Designing a minibinder for CooC

The binder covers a patch of helices and loops on CooC, an accessory protein of the CO dehydrogenase/acetyl-CoA synthase complex. Leucine and methionine side chains share this surface with charged groups. Every structure and every effect on binding described here is computed, with none measured by experiment.

Target sequence: MPKLLVCGRGGSGKSTLVALLAQCLGEEGKVLVVDADESNLGLGTMLRLQPPEKTLMDYLGGKPAVREKLMAALRGSGDEKVQMFAEKTTIDDLPPECMYGNGQVAWVRIGKIEHVMEGCACPMGALARSFLNNLIVGKDEWVLVDTEAGVEHFGRGVLEGVDAVLLVAEPSHESVVLVDKAISLCREAGKRHAVVLNKVVEEAEPVLKKMLAERGVEASGVLPYSPAISWANLWGEPLEGGLMGSEINALVGKIKGLVGLI

Starting binder, 84 residues: QFYLSKYDALELLQSMFEELEENNDDDDDDEDREEMQELLSLAARFFEKNGNYQEADFVRAILEDFEKGDDGNIKEKLDKLLRW

Predicted complex (target, then binder):
């Protein structure tokens, strides 16, 4: 059952796309959104969900407890698997203090910046991978992973734990360069991936497609710039249901094909 | 469950070094430095065992600098490995 990593530079509309996908997929079944983007506080508002009481880092005893597990594995020279979660679990069996949901869409947070210096380094990749590997995803269930990790490093820790990667690009040279690097990493890892162009205005679309084509890349979806989304984000308001519905439905069809569901 | 990757080891090194720097003013003691030396040594052996020879060499160079008290740019060096 599919676990999808959604990745893109800051400002690409990545979290908005995660929210729109979650709304669409949640109509068919259950969606768990895994928030690995410690700097992004707007995701819960977009989903109309309260933040969970605890992060997964907090649930495990905080950063020191996670570090100790990794240290123990390193002392054994990596010969044994790291185990942070004692038992495999389903979405329904997640600790209620770590999850908040509405019956269709739920979310968890991997960790957060609690102190100025804590933002320097966190074992977020190892925790996220351990969580994803222990999570049993049932029929008609989806996991969407939203991460702010650098594109060249986004996935080495998390990439193993997902079935596919959705790469989000907006109209900028930097976004195309970062997507190109991310594609190379996905190909090296043998990981299925798709590119989505977001915030596209009519004039930019052919330029973006040409830039991607010069790199041997074809977009699997194009999402137009939406004043309604920009307005909601400006005011800190939830997203209206059905925004870009036909574009999102088409993208969902492509994603299902990518992961072998159709 | 998962096997440790090189990125897990690098994140752990970076986290431990940053913790060492945070405690710099109040409790800069020999125990913290010994733990960091042990970690660097363990990481070098882990990288070599797993075929990450460039990472092993880089960490050994860091360990030599750390043992000499020349630890000014260790965080930046570790960041370069994570990006690599």
């Amino acid at each position: 059952m599919p676990k999808l990593l959604v990745c893109g530079r800051g400002g690409s509309g990545k979290s908005t796309l995660v929210a729109l996908l979650a709304q669409c997929l949640g109509e068919e079944g259950k969606v768990l959104v895994v928030d690995a983007d410690e700097s992004n506080l707007g995701l819960g508002t977009m989903l109309r969900l309260q933040p969970p009481e605890k992060t997964l880092m907090d649930y495990l005893g905080g950063k020191p407890a996670v570090r100790e597990k990794l240290m123990a594995a390193l002392r054994g020279s990596g010969d044994e698997k790291v185990q942070m979660f004692a038992e495999k679990t389903t979405i329904d069996d997640l600790p209620p203090e770590c999850m908040y949901g509405n019956g269709q869409v739920a979310w968890v947070r991997i960790g957060k910046i609690e102190h100025v210096m804590e933002g320097c380094a966190c074992p977020m990749g190892a925790l996220a991978r351990s969580f994803l590997n222990n999570l049993i995803v049932g029929k008609d269930e989806w996991v969407l992973v939203d991460t702010e990790a650098g594109v060249e490093h986004f996935g080495r820790g998390v990439l193993e734990g997902v079935d596919a990667v959705l790469l989000v690009a907006e109209p900028s040279h930097e976004s195309v360069v970062l997507v190109d690097k991310a594609i190379s990493l996905c190909r090296e890892a043998g990981k299925r991936h798709a590119v989505v162009l977001n915030k596209v205005v009519e004039e930019a679309e052919p330029v973006l497609k040409k830039m991607l084509a010069e790199r041997g890349v074809e977009a699997s979806g194009v999402l137009p710039y939406s004043p309604a989304i920009s307005w909601a984000n400006l005011w800190g308001e939830p997203l209206e249901g059905g925004l870009m519905g036909s574009e999102i439905n088409a993208l969902v069809g492509k994603i299902k094909g990518l992961v072998g569901l159709i | 469950q998962f096997y440790l990757s090189k990125y897990d080891a690098l994140e752990l090194l970076q986290s431990m070094f940053e913790e060492l720097e945070e405690n710099n003013d109040d409790d800069d003691d020999d125990e913290d430095r010994e733990e960091m030396q042990e970690l660097l040594s363990l990481a070098a052996r882990f990288f070599e065992k797993n075929g990450n020879y460039q990472e092993a060499d880089f960490v050994r160079a860091i360990l030599e600098d750390f043992e000499k008290g020349d630890d000014g740019n260790i965080k930046e060096k570790l960041d370069k490995l994570l990006r690599w």

Each mutant is built on and compared with the baseline, the best design so far. Substitutions are always in the binder.

1. Problem: What do Phe46→Ile and Arg83→Tyr do together?

Solution: They are predicted to weaken binding greatly, and no reliable pose emerges. Phe46, on the binder's second helix, rests against the target's Leu74 and Gly78, while Arg83 only grazes its Glu152. Isoleucine may lack the ring's reach, but either substitution could be responsible.

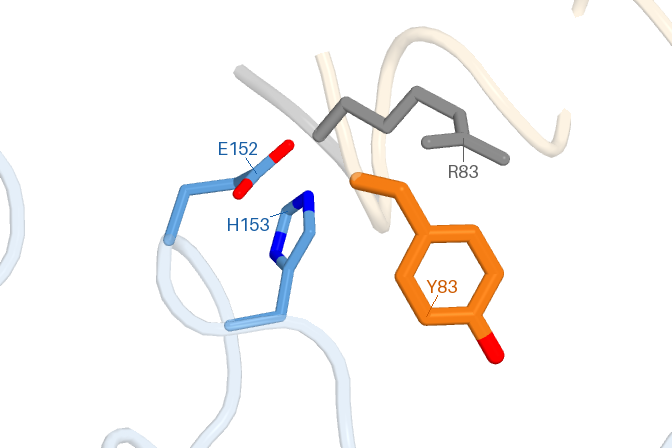
Arg83→Tyr, laid onto the earlier pose near Glu152 and His153, with the old side chain gray, the new one orange and target residues blue. These views use one predicted model apiece and draw its polar contacts as dashes; the text follows the consensus of the predictions, so the two can differ.

2. Problem: How do Gln1→Asn and Arg83→Asp compare?

Solution: Predicted affinity hardly moves, so the baseline stays. At the binder's tip, Asn1 trades a hydrogen bond to the target's Gln83 for bonds to residues including Met84, Phe85 and Ser130. Asp83 makes no lasting contact, and the binder's Leu12 loses some packing, perhaps offsetting the gains.

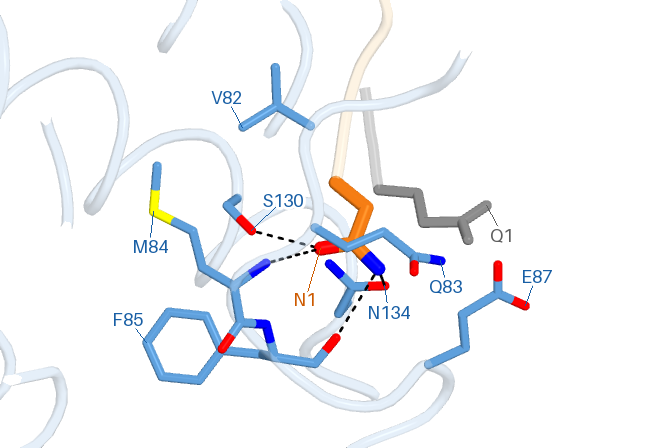
Gln1→Asn beside the target's Gln83, Met84, Phe85, Ser130 and Asn134.

3. Problem: What follows from Tyr7→Trp and Glu22→Asp, both in the first helix?

Solution: The modelled interface is about as good, and neither is kept. Tryptophan still lies against the target's Arg156 but lacks tyrosine's hydrogen bond to it. The shorter Asp22 loses touch with the target's Met117.

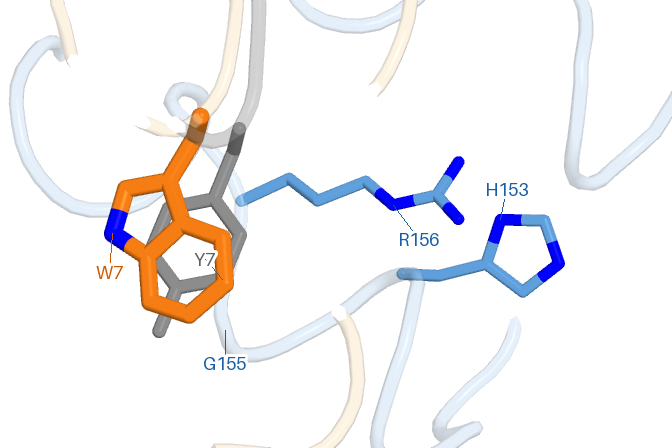
Tyr7→Trp near the target's His153, Gly155 and Arg156.

4. Problem: What about Lys49→Arg with Arg83→Met?

Solution: Predicted affinity falls steeply, and the binder cannot be placed with confidence. Lys49, in the second helix, forms a salt bridge with the target's Asp79. Arginine keeps that positive charge and position 83 is peripheral, so the contacts offer no clear explanation.

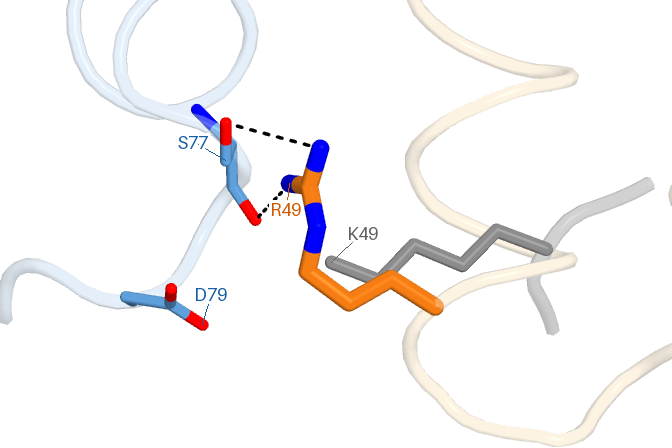
Lys49→Arg near the target's Ser77 and Asp79.

5. Problem: How does the first helix respond to Leu12→Ser and Glu19→Asp?

Solution: This mutant is predicted to bind far worse, with an uncertain pose. In the baseline, Leu12 nestles against the target's Arg67, Leu70 and Met71, and Glu19 pairs with Arg67. A small, polar serine plausibly leaves that greasy patch uncovered, though its effect is not isolated.

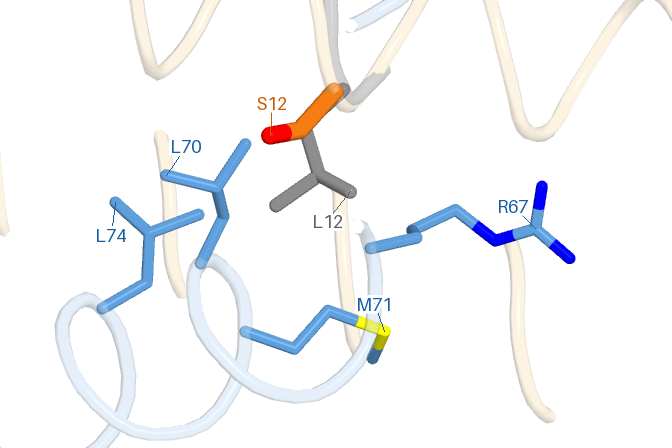
Leu12→Ser facing the target's Arg67, Leu70, Met71 and Leu74.

6. Problem: What happens with Glu18→Gln and Lys49→Glu?

Solution: The modelled interface deteriorates sharply, leaving no trustworthy pose. Glu18 hydrogen-bonds to the backbone of the target's Ala121, which glutamine could also do. The likelier culprit is Glu49, whose negative charge could repel the target's Asp79.

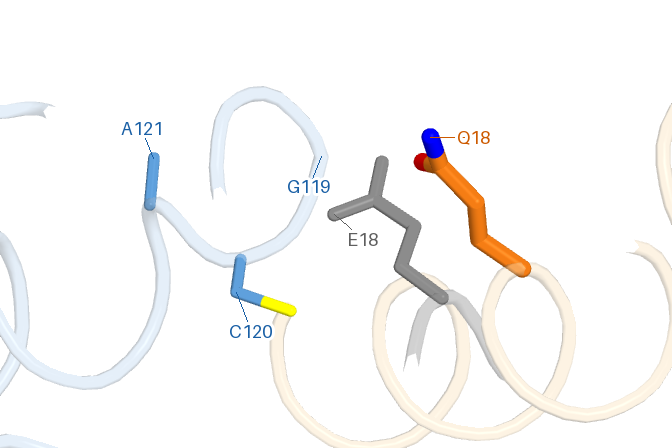
Glu18→Gln beside the target's Gly119, Cys120 and Ala121.

7. Problem: What comes of Tyr3→Pro, Tyr7→Trp and Glu35→Lys?

Solution: The trio is predicted to strengthen binding and becomes the baseline. In the binder's opening loop, Tyr3 lies along target residues Asp79 to Lys81; Pro3 instead makes a backbone hydrogen bond to Arg129. Its neighbour Leu4 gains a backbone bond with the target's Glu80, suggesting that proline favors a useful loop shape. Trp7 stays on Arg156, and Lys35 forms a salt bridge with the target's Glu68, which Glu35 could not. No single substitution can claim the credit.

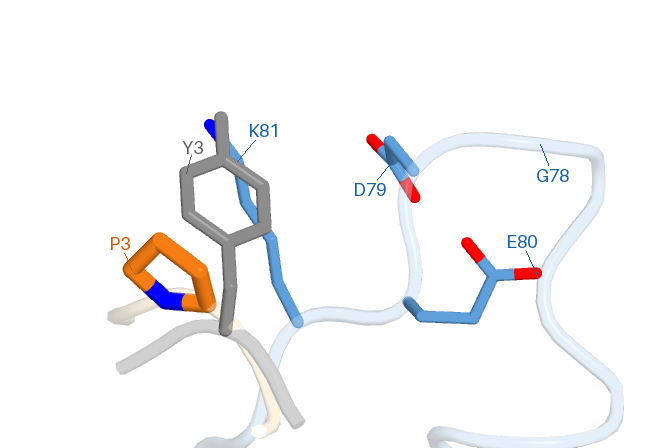
Tyr3→Pro beside the target's loop from Gly78 to Lys81.

8. Problem: How do Glu18→Gln and Glu19→Asp fare on this baseline?

Solution: Predicted affinity rises, and both are carried forward. Where Glu18 now only touches the target's Ala121, Gln18 bonds to its backbone and also contacts Cys120. Asp19 keeps the salt bridge to the target's Arg67 and adds Lys63. Both appeared in earlier setbacks, which points toward their partners, Ser12 and Glu49, although the baseline has changed too.

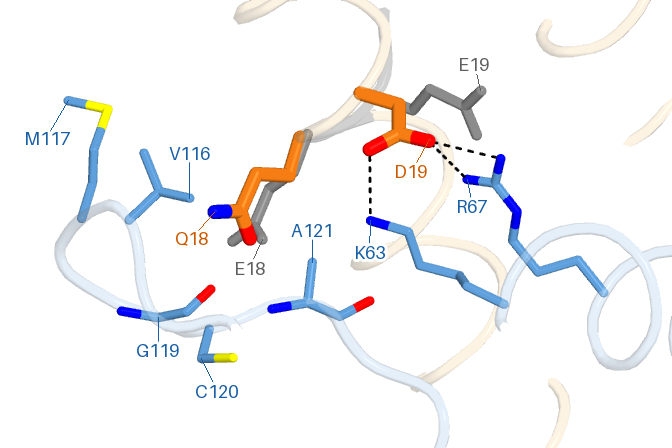
Glu18→Gln and Glu19→Asp near the target's Lys63, Arg67, Cys120 and Ala121.

9. Problem: What is the effect of Leu4→Ala, Gln14→Lys and Glu38→Arg?

Solution: They are predicted to impair binding severely. Ala4 keeps its backbone bond but gives up leucine's packing against the target's Leu74, Glu80 and Val82. Arg38 loses glutamate's contact with Met71 and its salt bridge to Arg75, now a like charge. Lys14's new contact with the target's Cys122 apparently cannot compensate.

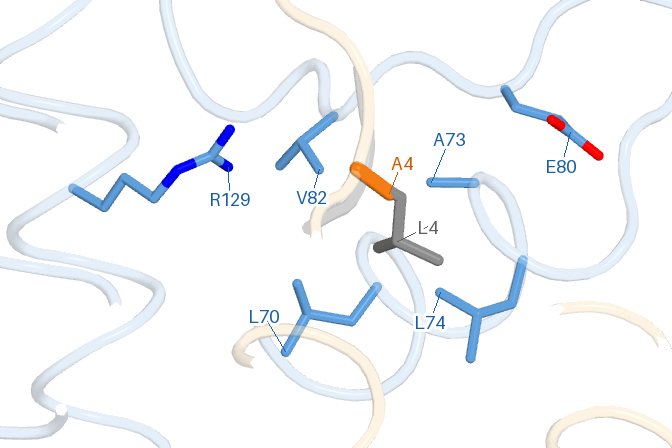
Leu4→Ala near the target's Leu74, Glu80 and Val82.

10. Problem: Where do Ala9→Val and Leu82→Val lead?

Solution: Predicted binding is essentially unchanged, and the baseline stands. Val9 just brushes the target's Leu74, where alanine makes no steady contact. In the fourth helix, Val82 exchanges a backbone hydrogen bond to the target's His153 for glancing contacts.

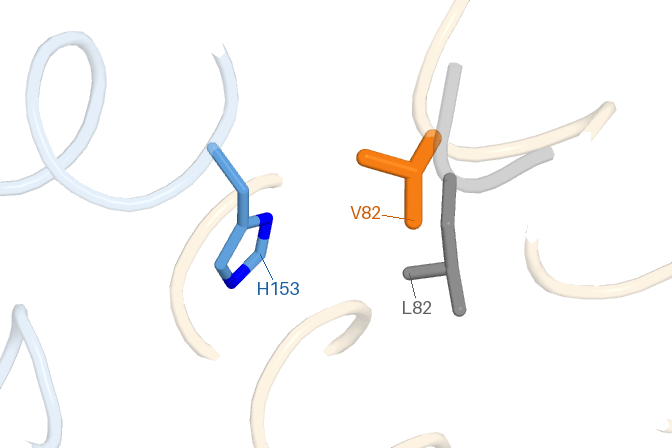
Leu82→Val next to the target's His153.

11. Problem: What do Glu22→Arg and Leu82→Phe bring?

Solution: The modelled interface holds level, so neither is adopted. Arg22 reaches the target's Glu118, and Phe82 adds packing on His153 while keeping the backbone bond. Small losses in the binder's opening loop may cancel these additions.

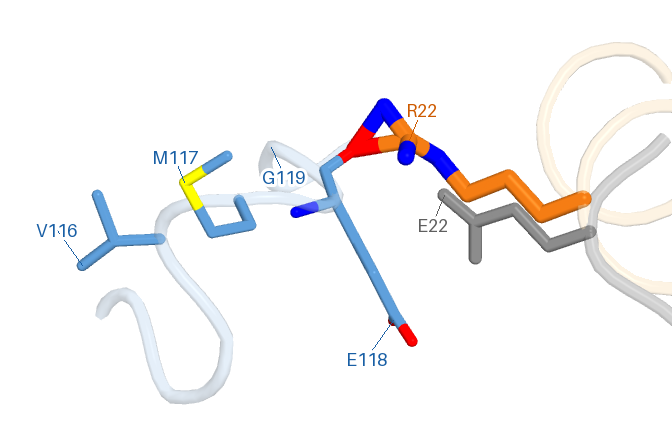
Glu22→Arg near the target's Met117 and Glu118.

12. Problem: How does the interface take Leu12→Trp with Leu39→Ala?

Solution: Predicted affinity drops heavily. Trp12 retains leucine's partners, bonds to the backbone of the target's Arg67 and reaches Leu74, but the pose shifts. Ala39 loses leucine's contact with the target's Met71. Crowding at one position, a gap at the other, or both could be to blame.

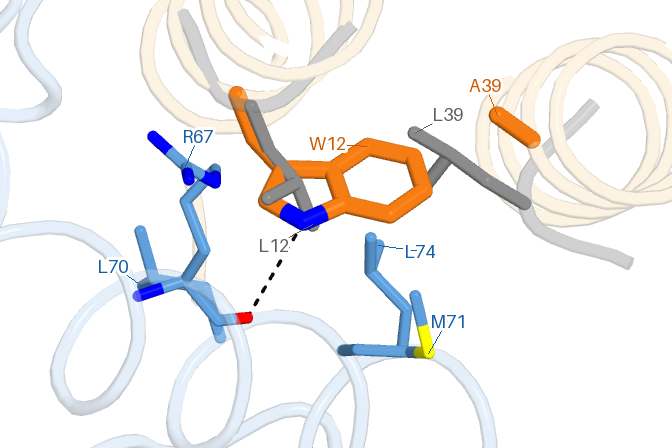
Leu12→Trp and Leu39→Ala around the target's Arg67, Leu70, Met71 and Leu74.

13. Problem: What results from Lys49→Arg and Gly72→Glu?

Solution: The modelled interface improves, and the pair joins the baseline. By now Lys49 pairs with the target's Glu80. Arg49 preserves that bridge and packs on Gly78 instead of hydrogen-bonding to it. Glu72, like glycine, has no steady target contact, but might stabilize the fourth helix. The contacts alone explain neither the gain nor why Arg49 fared differently alongside Met83.

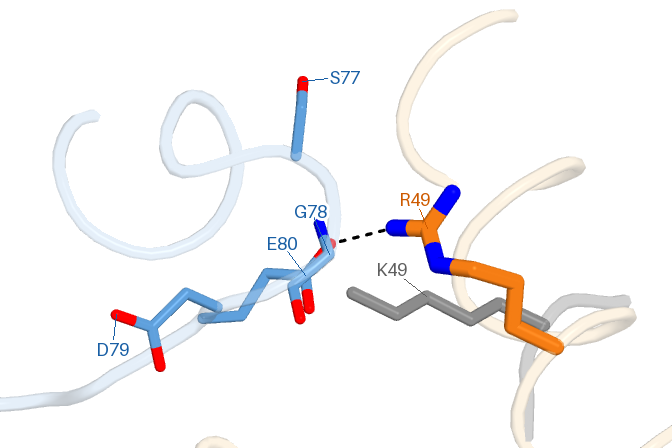
Lys49→Arg beside the target's Gly78, Asp79 and Glu80.

14. Problem: What do Ser15→Glu and Met16→Leu do in the first helix?

Solution: The mutant is predicted to bind much worse. Glu15 forms salt bridges with the target's Lys63 and Arg67, but serine's hydrogen bonds to Arg67 and Ala121 disappear. Leu16 loses methionine's packing on Arg67. The binder's Gln18 also lets go of Ala121, and Asp19 of Lys63, so the new bridges may simply displace a better arrangement.

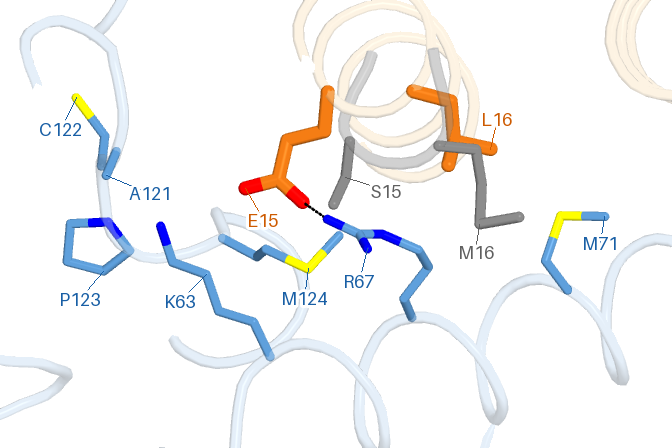
Ser15→Glu and Met16→Leu near the target's Lys63, Arg67 and Ala121.

The best design is mutant 13, which carries Tyr3→Pro, Tyr7→Trp, Glu18→Gln, Glu19→Asp, Glu35→Lys, Lys49→Arg and Gly72→Glu. It is predicted to bind far better than the start, with a confidently modelled interface.

Final binder: QFPLSKWDALELLQSMFQDLEENNDDDDDDEDREKMQELLSLAARFFERNGNYQEADFVRAILEDFEKGDDENIKEKLDKLLRW

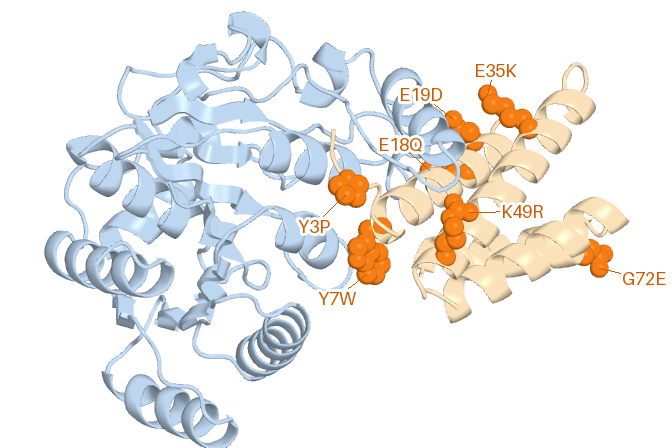
The final complex, with the target pale blue, the binder pale orange and side chains that differ from the start as orange spheres.

What does CooC want? Since substitutions came in groups, each preference is an inference. The predictions favor covering the target's Leu70, Met71 and Leu74 with the binder's leucines at 4, 12, 39 and 42 and phenylalanine at 46, with another aromatic ring at 7 against the target's Arg156. Around these, they favor complementary charges: binder Asp8, Asp19 and Glu38 for target Arg129, Lys63/Arg67 and Arg75 respectively, and binder Arg49 for target Glu80. The binder's small Ser15 and neutral Gln18 suit the backbone of the target's Ala121, while its opening loop, containing Pro3, pairs with the backbone of the target's Glu80 and Val82.

The predictions argue against shrinking the hydrophobic anchors, enlarging Leu12, putting a long acidic side chain at 15, or reversing the charge at 38 or 49. Extra contacts at 1, 22 and 82 bring no evident predicted benefit.